# Nanobody design against a helical patch of ribonuclease VapC

A phenylalanine, surrounded by greasy helical side chains and bordered by charged ones, marked the site on the target, ribonuclease VapC from unclassified Candidatus Micrarchaeota.

Target sequence: MDYVDANIIIYAFLDEGAKSEACKRLLTDADLVTSSLSLDEVAYKLFKKVSPAFASTALKILLSSPRLAIVPFQHEHFSVFTELVESGIYPRDAVHAATALKSNCKFIYSEDGDFDRLSIPRKTPW

Starting nanobody sequence: DVQLVESGGGLVQPGGSLRLSCAASGRSISNDTMGWFRQAPGKEREFVVAITSDGKIYDAVSLEGRFTISRDNAKNTVYLQINSLRPEDTAVYYCASLDPGQDVLRLFLKDAAYWGQGTLVTVSS

A model of the two together, with the target as the first chain:
């Protein structure tokens, strides 16, 4: 399974063009893992950019997807998380990184080059 | 291949009701996720409602439950019941389907495998 960060999900819902289309195909065609924090980030952006109603509909459909595993951030993630923050990874990114590492993900889908410091290779859907 | 043909559009008064039909041909849609979209003049096509192969329904929260999807597999047809019509419901209504096994998220993202030609609903003011 591969990890997907919140911005990749947001691209699928908000942007147009090749990046958005690649993110849509990733979300629909791959078995993915993300953090419960990603749903907060997605909801916030959709709420502000579109509407509360659109954000609610999108969340309901994301939560129903059989190919997207949403992992709660739990006590078991915190030792890896604190090590990542100590190494200089921005704390929000460290939540995603810790979740991907503890979930044994093969790849991290993200535009953020900070993930290149991890043992898990990063790529973009495009 | 699936071909989808919508019908039942027309001119209606505010507060009225209308039932749209989407007749499918080419293969059975009994195991397909199906949905309805609409496109008002000058606006982007927007999600209205979907029904999955196992009968679960996802509707746009902004439409306040006024739009109901149903399926009649014997007729290879999907319906959209529109109640409490408002002038802002004026749009071309499109039926869409996924291939078997595709997730409803693909439909919500407007990445449907098949689209109908649309039927116009006009709500007079």
């Amino acid at each position: 399974m591969d990890y997907v960060d919140a911005n990749i999900i947001i691209y699928a819902f908000l942007d147009e063009g090749a990046k958005s289309e690649a993110c849509k195909r990733l979300l629909t065609d791959a078995d993915l893992v993300t953090s419960s924090l990603s749903l907060d980030e997605v909801a916030y952006k959709l709420f502000k950019k579109v509407s509360p109603a659109f954000a609610s509909t999108a969340l309901k459909i994301l939560l129903s997807s059989p190919r997207l595993a949403i992992v709660p951030f739990q006590h078991e993630h915190f030792s890896v998380f604190t090590e990542l923050v100590e190494s200089g990874i921005y704390p929000r990114d460290a939540v995603h990184a810790a979740t991907a590492l503890k979930s044994n993900c093969k790849f991290i889908y993200s535009e953020d080059g900070d993930f290149d410091r991890l043992s898990i290779p990063r790529k973009t859907p495009w | 291949d699936v071909q989808l043909v919508e019908s039942g559009g027309g001119l209606v008064q505010p507060g009225g009701s209308l039932r749209l039909s989407c007749a499918a041909s080419g293969r059975s849609i009994s195991n397909d996720t199906m949905g309805w979209f609409r496109q008002a003049p000058g606006k982007e096509r927007e999600f209205v409602v979907a029904i999955t192969s196992d009968g679960k329904i996802y509707d746009a929260v902004s439409l306040e439950g006024r739009f109901t999807i149903s399926r009649d597999n014997a007729k290879n047809t999907v319906y959209l019941q529109i109640n409490s019509l408002r002038p802002e419901d004026t749009a071309v209504y499109y039926c869409a389907s996924l291939d078997p096994g595709q997730d409803v998220l693909r439909l919500f993202l407007k990445d449907a495998a098949y689209w109908g030609q649309g039927t116009l609903v006009t709500v007079s003011s």

All structures and binding effects here were computed rather than measured. Numbering is sequential along each chain, not by an antibody scheme.

At the start, the binder's CDR3 loop gathered Leu105, Phe108 and Leu109 around that phenylalanine, target Phe13. Binder Asp103 and Arg106 made polar contacts nearby, while CDR2 and the framework leaned on the helix bearing target Thr57 and Ile61.

## 1. Binder Arg106 and Leu109

The model suggested that histidine in place of Arg106, with threonine in place of Leu109, left affinity far lower than at the start. The arginine had formed a salt bridge with target Asp29, and the leucine had rested on target Ala12, Phe13 and Lys24. No reliable pose emerged, so lost charge and lost hydrophobic surface both remained possible causes.

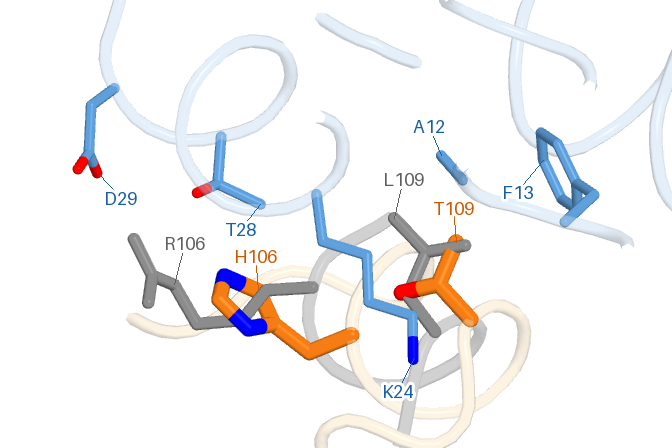
Histidine in place of Arg106 and threonine in place of Leu109 (old gray, new orange), near target Phe13, Lys24 and Asp29 (blue). In every panel, a dashed line is a polar contact in that particular model; only those that persist from model to model count as bonds in the text.

## 2. Binder Leu105 and Arg106

Putting valine in place of Leu105 and asparagine in place of Arg106 was predicted to make binding much weaker. Leu105 had nestled among target Phe13, Leu27, Ile61 and Leu62. The complex could not be modelled confidently, but both shorter side chains may have fallen short of their partners.

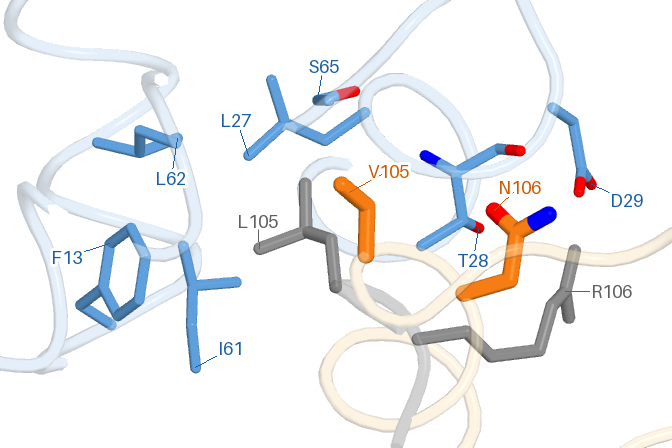
Valine in place of Leu105 and asparagine in place of Arg106, overlaid on the earlier pose near target Leu27, Asp29 and Ile61.

## 3. Binder Phe108 and Leu109

The design with histidine in place of Phe108 and phenylalanine in place of Leu109 was expected to bind far less tightly than the best design so far. Phe108 had lain against target Phe13, Phe54, Thr57, Ala58 and Ile61. The new pose was uncertain; a polar ring in that greasy hollow, or extra bulk next door, could have been responsible.

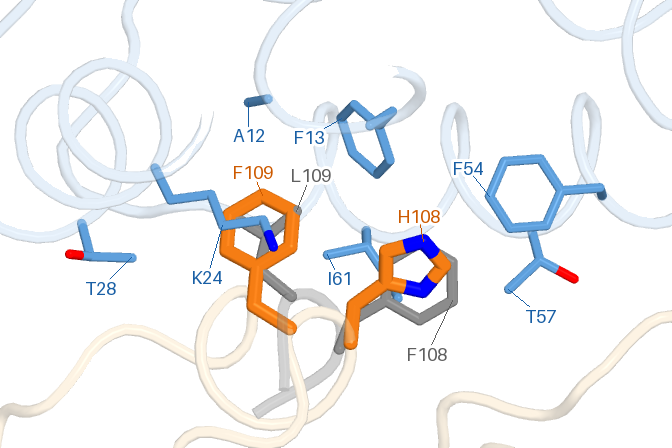
Histidine in place of Phe108 and phenylalanine in place of Leu109, near target Phe13, Lys24 and Phe54.

## 4. Binder Phe108

Tyrosine in place of Phe108 seemed to hurt predicted binding. The ring kept most of its neighbours but lost target Phe54. Its added hydroxyl was probably hard to accommodate in such nonpolar surroundings.

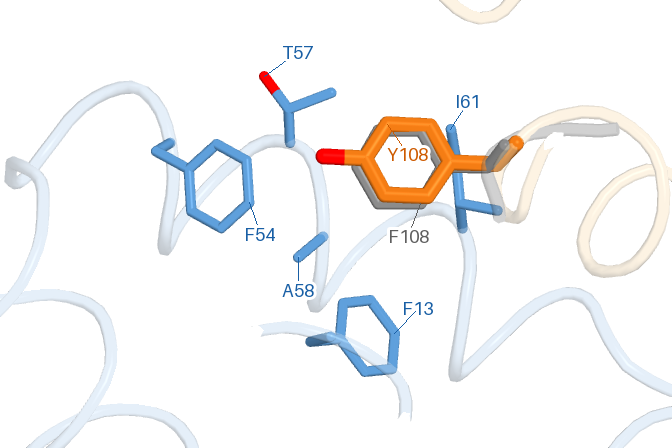
Tyrosine in place of Phe108, among target Phe13, Phe54 and Ile61.

## 5. Binder Leu105 and Arg106

Serine in place of Leu105 and leucine in place of Arg106 made the nanobody bind far worse in the model, with no dependable pose. Serine offered little to cover target Leu27 and Leu62, and leucine could not reproduce arginine's hydrogen bond to target Thr28 or its salt bridge. Either loss might have sufficed.

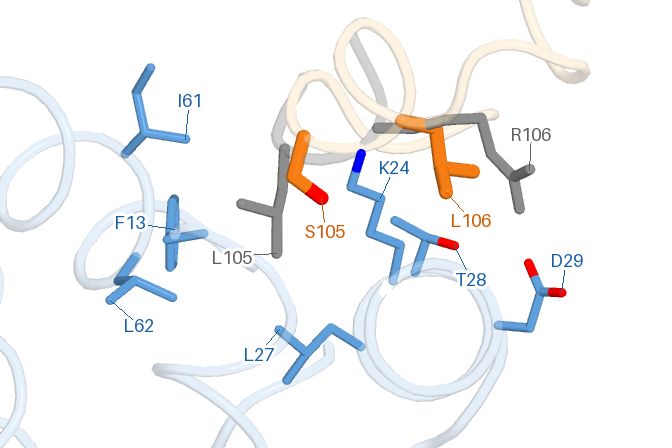
Serine in place of Leu105 and leucine in place of Arg106, overlaid on the earlier pose near target Leu27, Thr28 and Asp29.

## 6. Binder Leu105 and Arg106

The model suggested that tyrosine in place of Leu105, with leucine in place of Arg106, left affinity far lower. No convincing complex formed. Tyrosine may have crowded the space between target Phe13 and Leu62, but the charge facing target Asp29 was also gone.

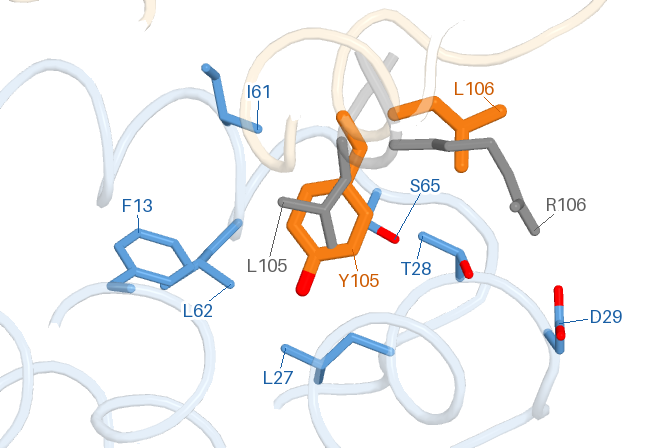
Tyrosine in place of Leu105 and leucine in place of Arg106, near target Phe13, Asp29 and Leu62.

## 7. Binder Asp59 and Arg106

Introducing asparagine in place of Asp59 and phenylalanine in place of Arg106 was predicted to weaken binding greatly. Asp59, in CDR2, had only grazed target Thr57. That made arginine's lost bonds to target Thr28 and Asp29 the likelier cause, although a paired change without a trustworthy pose could not establish it.

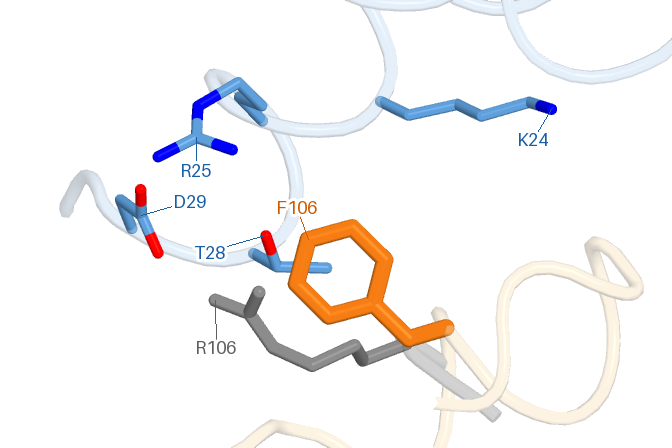
Phenylalanine in place of Arg106, near target Thr28 and Asp29.

## 8. Binder Ser53

The design with proline in place of Ser53 was expected to bind about as well as the best design so far. Neither residue at this CDR2 position touched the target consistently, which probably explained the tolerance. The change was not kept.

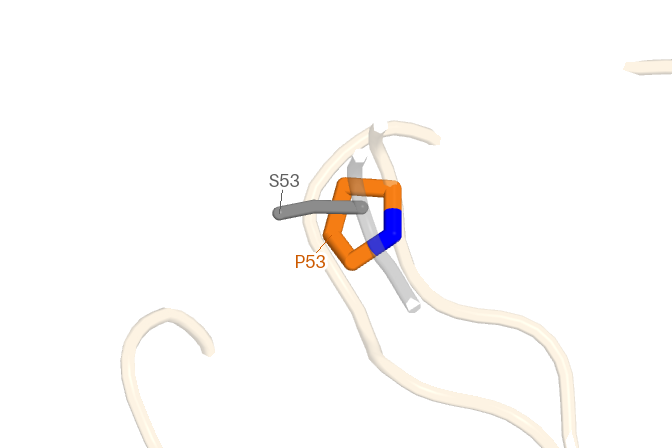
Proline in place of Ser53, with no target residue close enough to draw.

## 9. Binder Asp103 and Leu105

Glutamine in place of Asp103, with asparagine in place of Leu105, seemed to hurt predicted binding severely. Asp103 had hydrogen-bonded to target Ser65. The model could not place this design securely; disturbing that bond or burying a polar amide against target Leu27 and Ile61 could each have been costly.

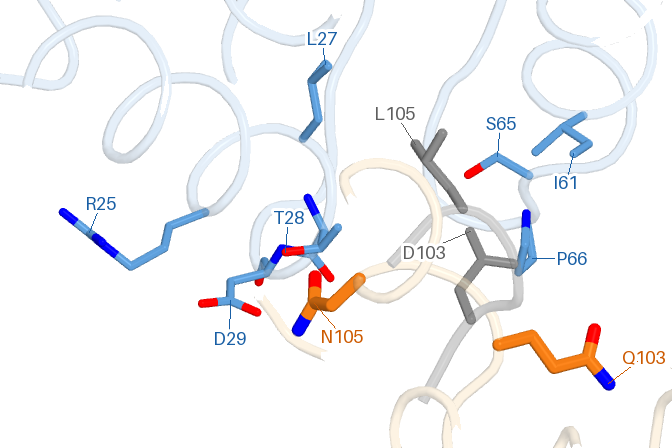
Glutamine in place of Asp103 and asparagine in place of Leu105, overlaid on the earlier pose near target Leu27, Ile61 and Ser65.

## 10. Binder Asp103 and Phe108

Glycine in place of Asp103 and leucine in place of Phe108 made the nanobody bind worse in the model. Glycine gave up the bond to target Ser65 and may have loosened the loop. Leucine retained the ring's partners except target Thr57. The two effects could not be separated.

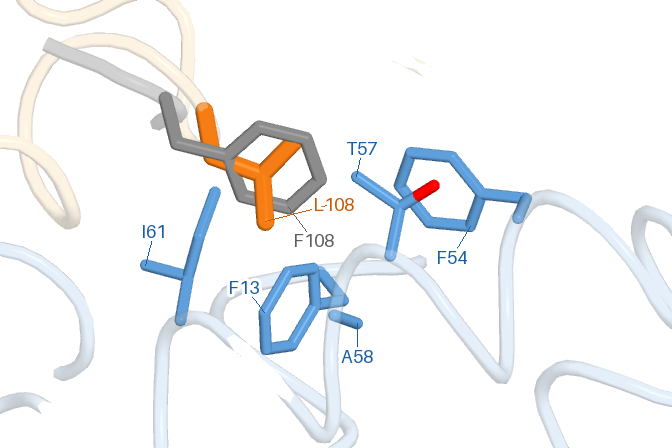
Leucine in place of Phe108, among target Phe13, Phe54 and Ile61.

## 11. Binder Asp103

The model suggested that methionine in place of Asp103 left affinity far lower. The hydrogen bond to target Ser65 gave way to packing against target Thr28, Pro66 and Arg67. Touching more surface apparently did not compensate for losing a short, charged side chain at this edge.

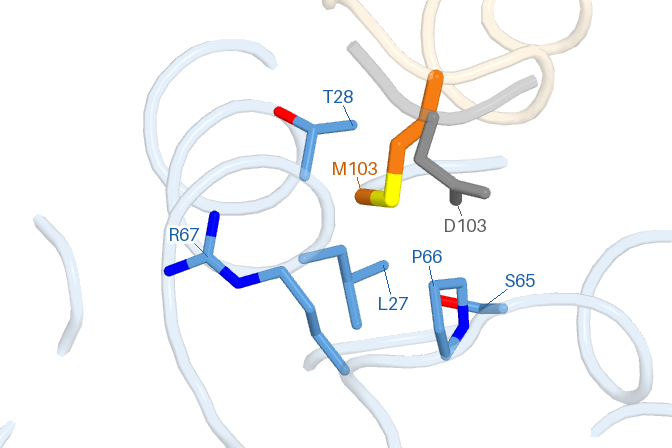
Methionine in place of Asp103, near target Ser65, Pro66 and Arg67.

## 12. Binder Leu105 and Phe108

Putting isoleucine in place of Leu105 and serine in place of Phe108 was predicted to make binding much weaker, and the pose was unresolved. Serine probably left the hollow by target Phe13 and Phe54 unfilled, while isoleucine's branching may have fitted poorly against target Leu27. The starting nanobody remained the best design so far.

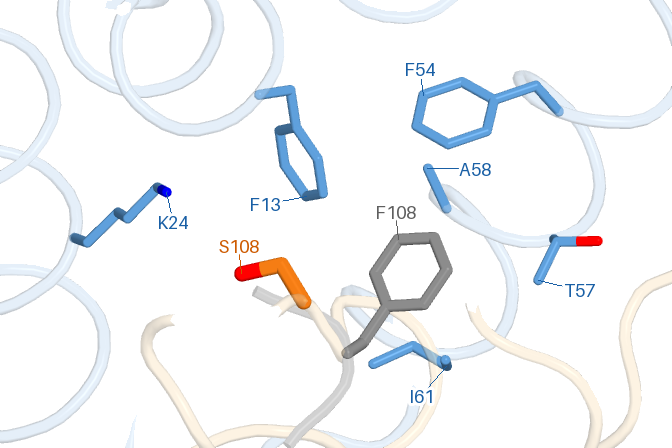
Serine in place of Phe108, overlaid on the earlier pose near target Phe13, Phe54 and Ile61.

## 13. Binder Ile57 and Phe108

The design with threonine in place of Ile57 and leucine in place of Phe108 was expected to bind more tightly, and both changes were carried forward. Leucine again fitted against target Phe13, Phe54, Ala58 and Ile61. Binder position 57, in CDR2, had no lasting target contact before or after, so the contacts did not explain the gain. Since design 10 shared this leucine, the accompanying changes evidently mattered.

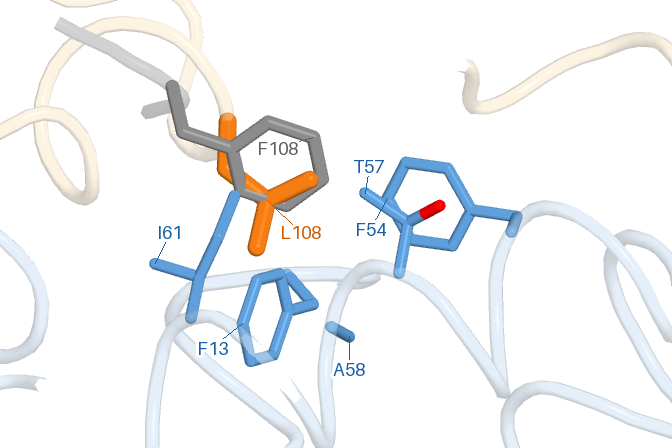
Leucine in place of Phe108, among target Phe13, Phe54 and Ala58.

## 14. Binder Leu109

Tryptophan in place of Leu109 seemed to hurt predicted binding relative to design 13. It kept leucine's packing partners and reached target Thr28, but lost the backbone hydrogen bond to target Lys24. Binder Arg106 also parted from target Thr28 and Asp29, and binder Asp103 from target Pro66, suggesting that the large ring displaced the loop.

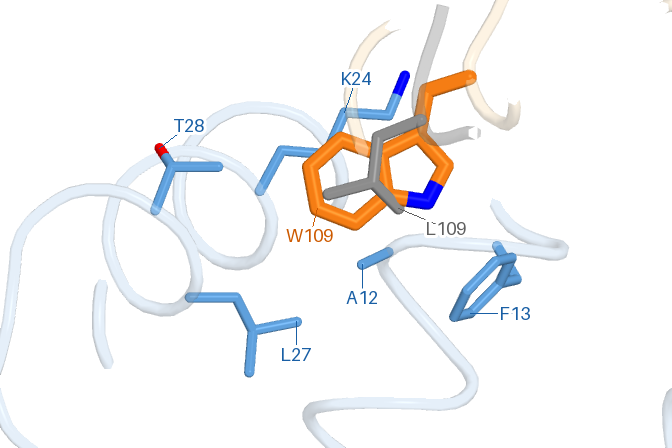
Tryptophan in place of Leu109, near target Phe13, Lys24 and Thr28.

## 15. Binder Arg106

Tyrosine in place of Arg106 made the nanobody bind worse in the model. It still rested on target Thr28, but the salt bridge to target Asp29 became a hydrogen bond, and binder Leu105 slipped off target Leu62. A neutral donor appeared to be an incomplete substitute for positive charge.

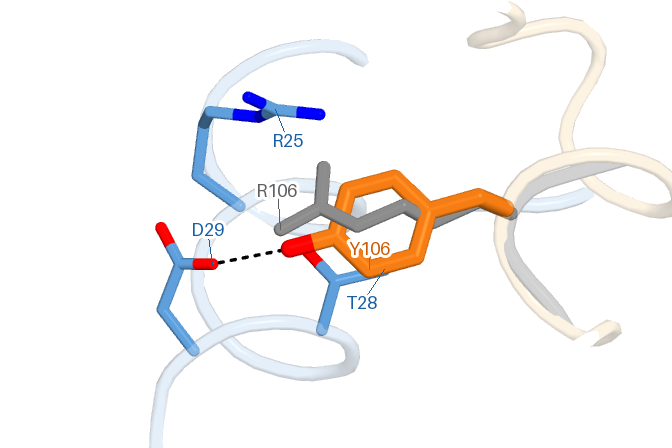
Tyrosine in place of Arg106, near target Thr28 and Asp29.

## 16. Binder Asp111

The model suggested that methionine in place of Asp111 left affinity higher, and the change was kept. This CDR3 aspartate had found no stable partner, whereas methionine lay against target Lys24 and Arg25. It plausibly exploited the hydrocarbon stems of these charged residues.

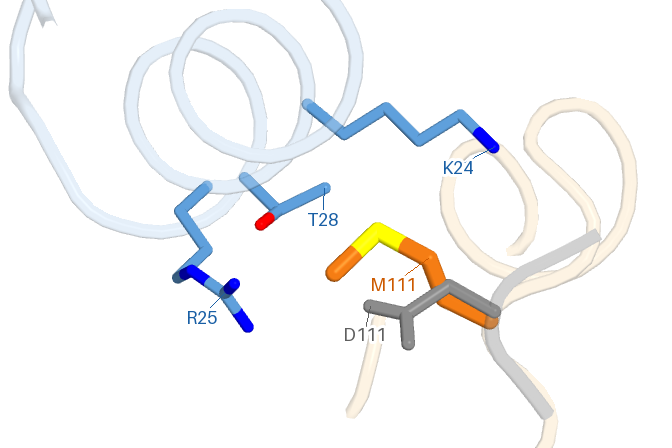
Methionine in place of Asp111, near target Lys24 and Arg25.

## What the predictions favored

The best design overall was design 16, carrying threonine in place of Ile57, leucine in place of Phe108 and methionine in place of Asp111. It was predicted to bind better than the start, with a confidently modelled interface.

Final sequence: DVQLVESGGGLVQPGGSLRLSCAASGRSISNDTMGWFRQAPGKEREFVVAITSDGKTYDAVSLEGRFTISRDNAKNTVYLQINSLRPEDTAVYYCASLDPGQDVLRLLLKMAAYWGQGTLVTVSS

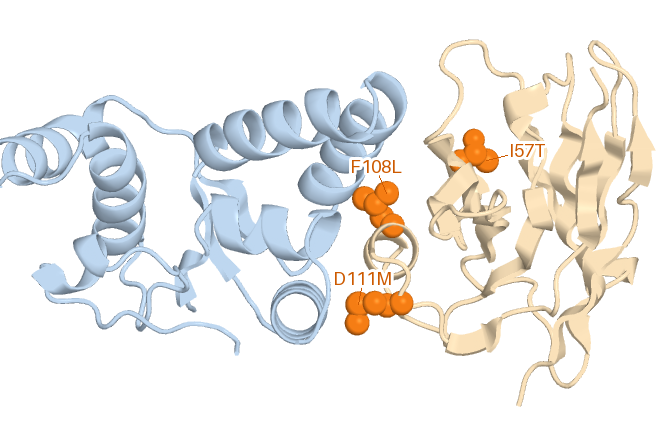
The final complex, with the target pale blue, the binder pale orange and the changed side chains as orange spheres.

The predictions favored medium-sized hydrophobic side chains at binder positions 105, 108 and 109, covering the patch around target Phe13, Leu27, Phe54 and Ile61. Leucine served at each, although position 105 was never changed alone and phenylalanine also fitted at 108. Binder Tyr58, Asp59, Ala60 and Leu63 supported this core along the target helix from Pro52 to Ile61.

At the rim, the predictions favored a binder with aspartate at 103 near target Ser65 and Pro66, arginine at 106 facing target Asp29, and methionine at 111 across target Lys24 and Arg25. They argued against polar groups in the core, tryptophan's bulk at 109, methionine at 103 and removal of the positive charge at 106.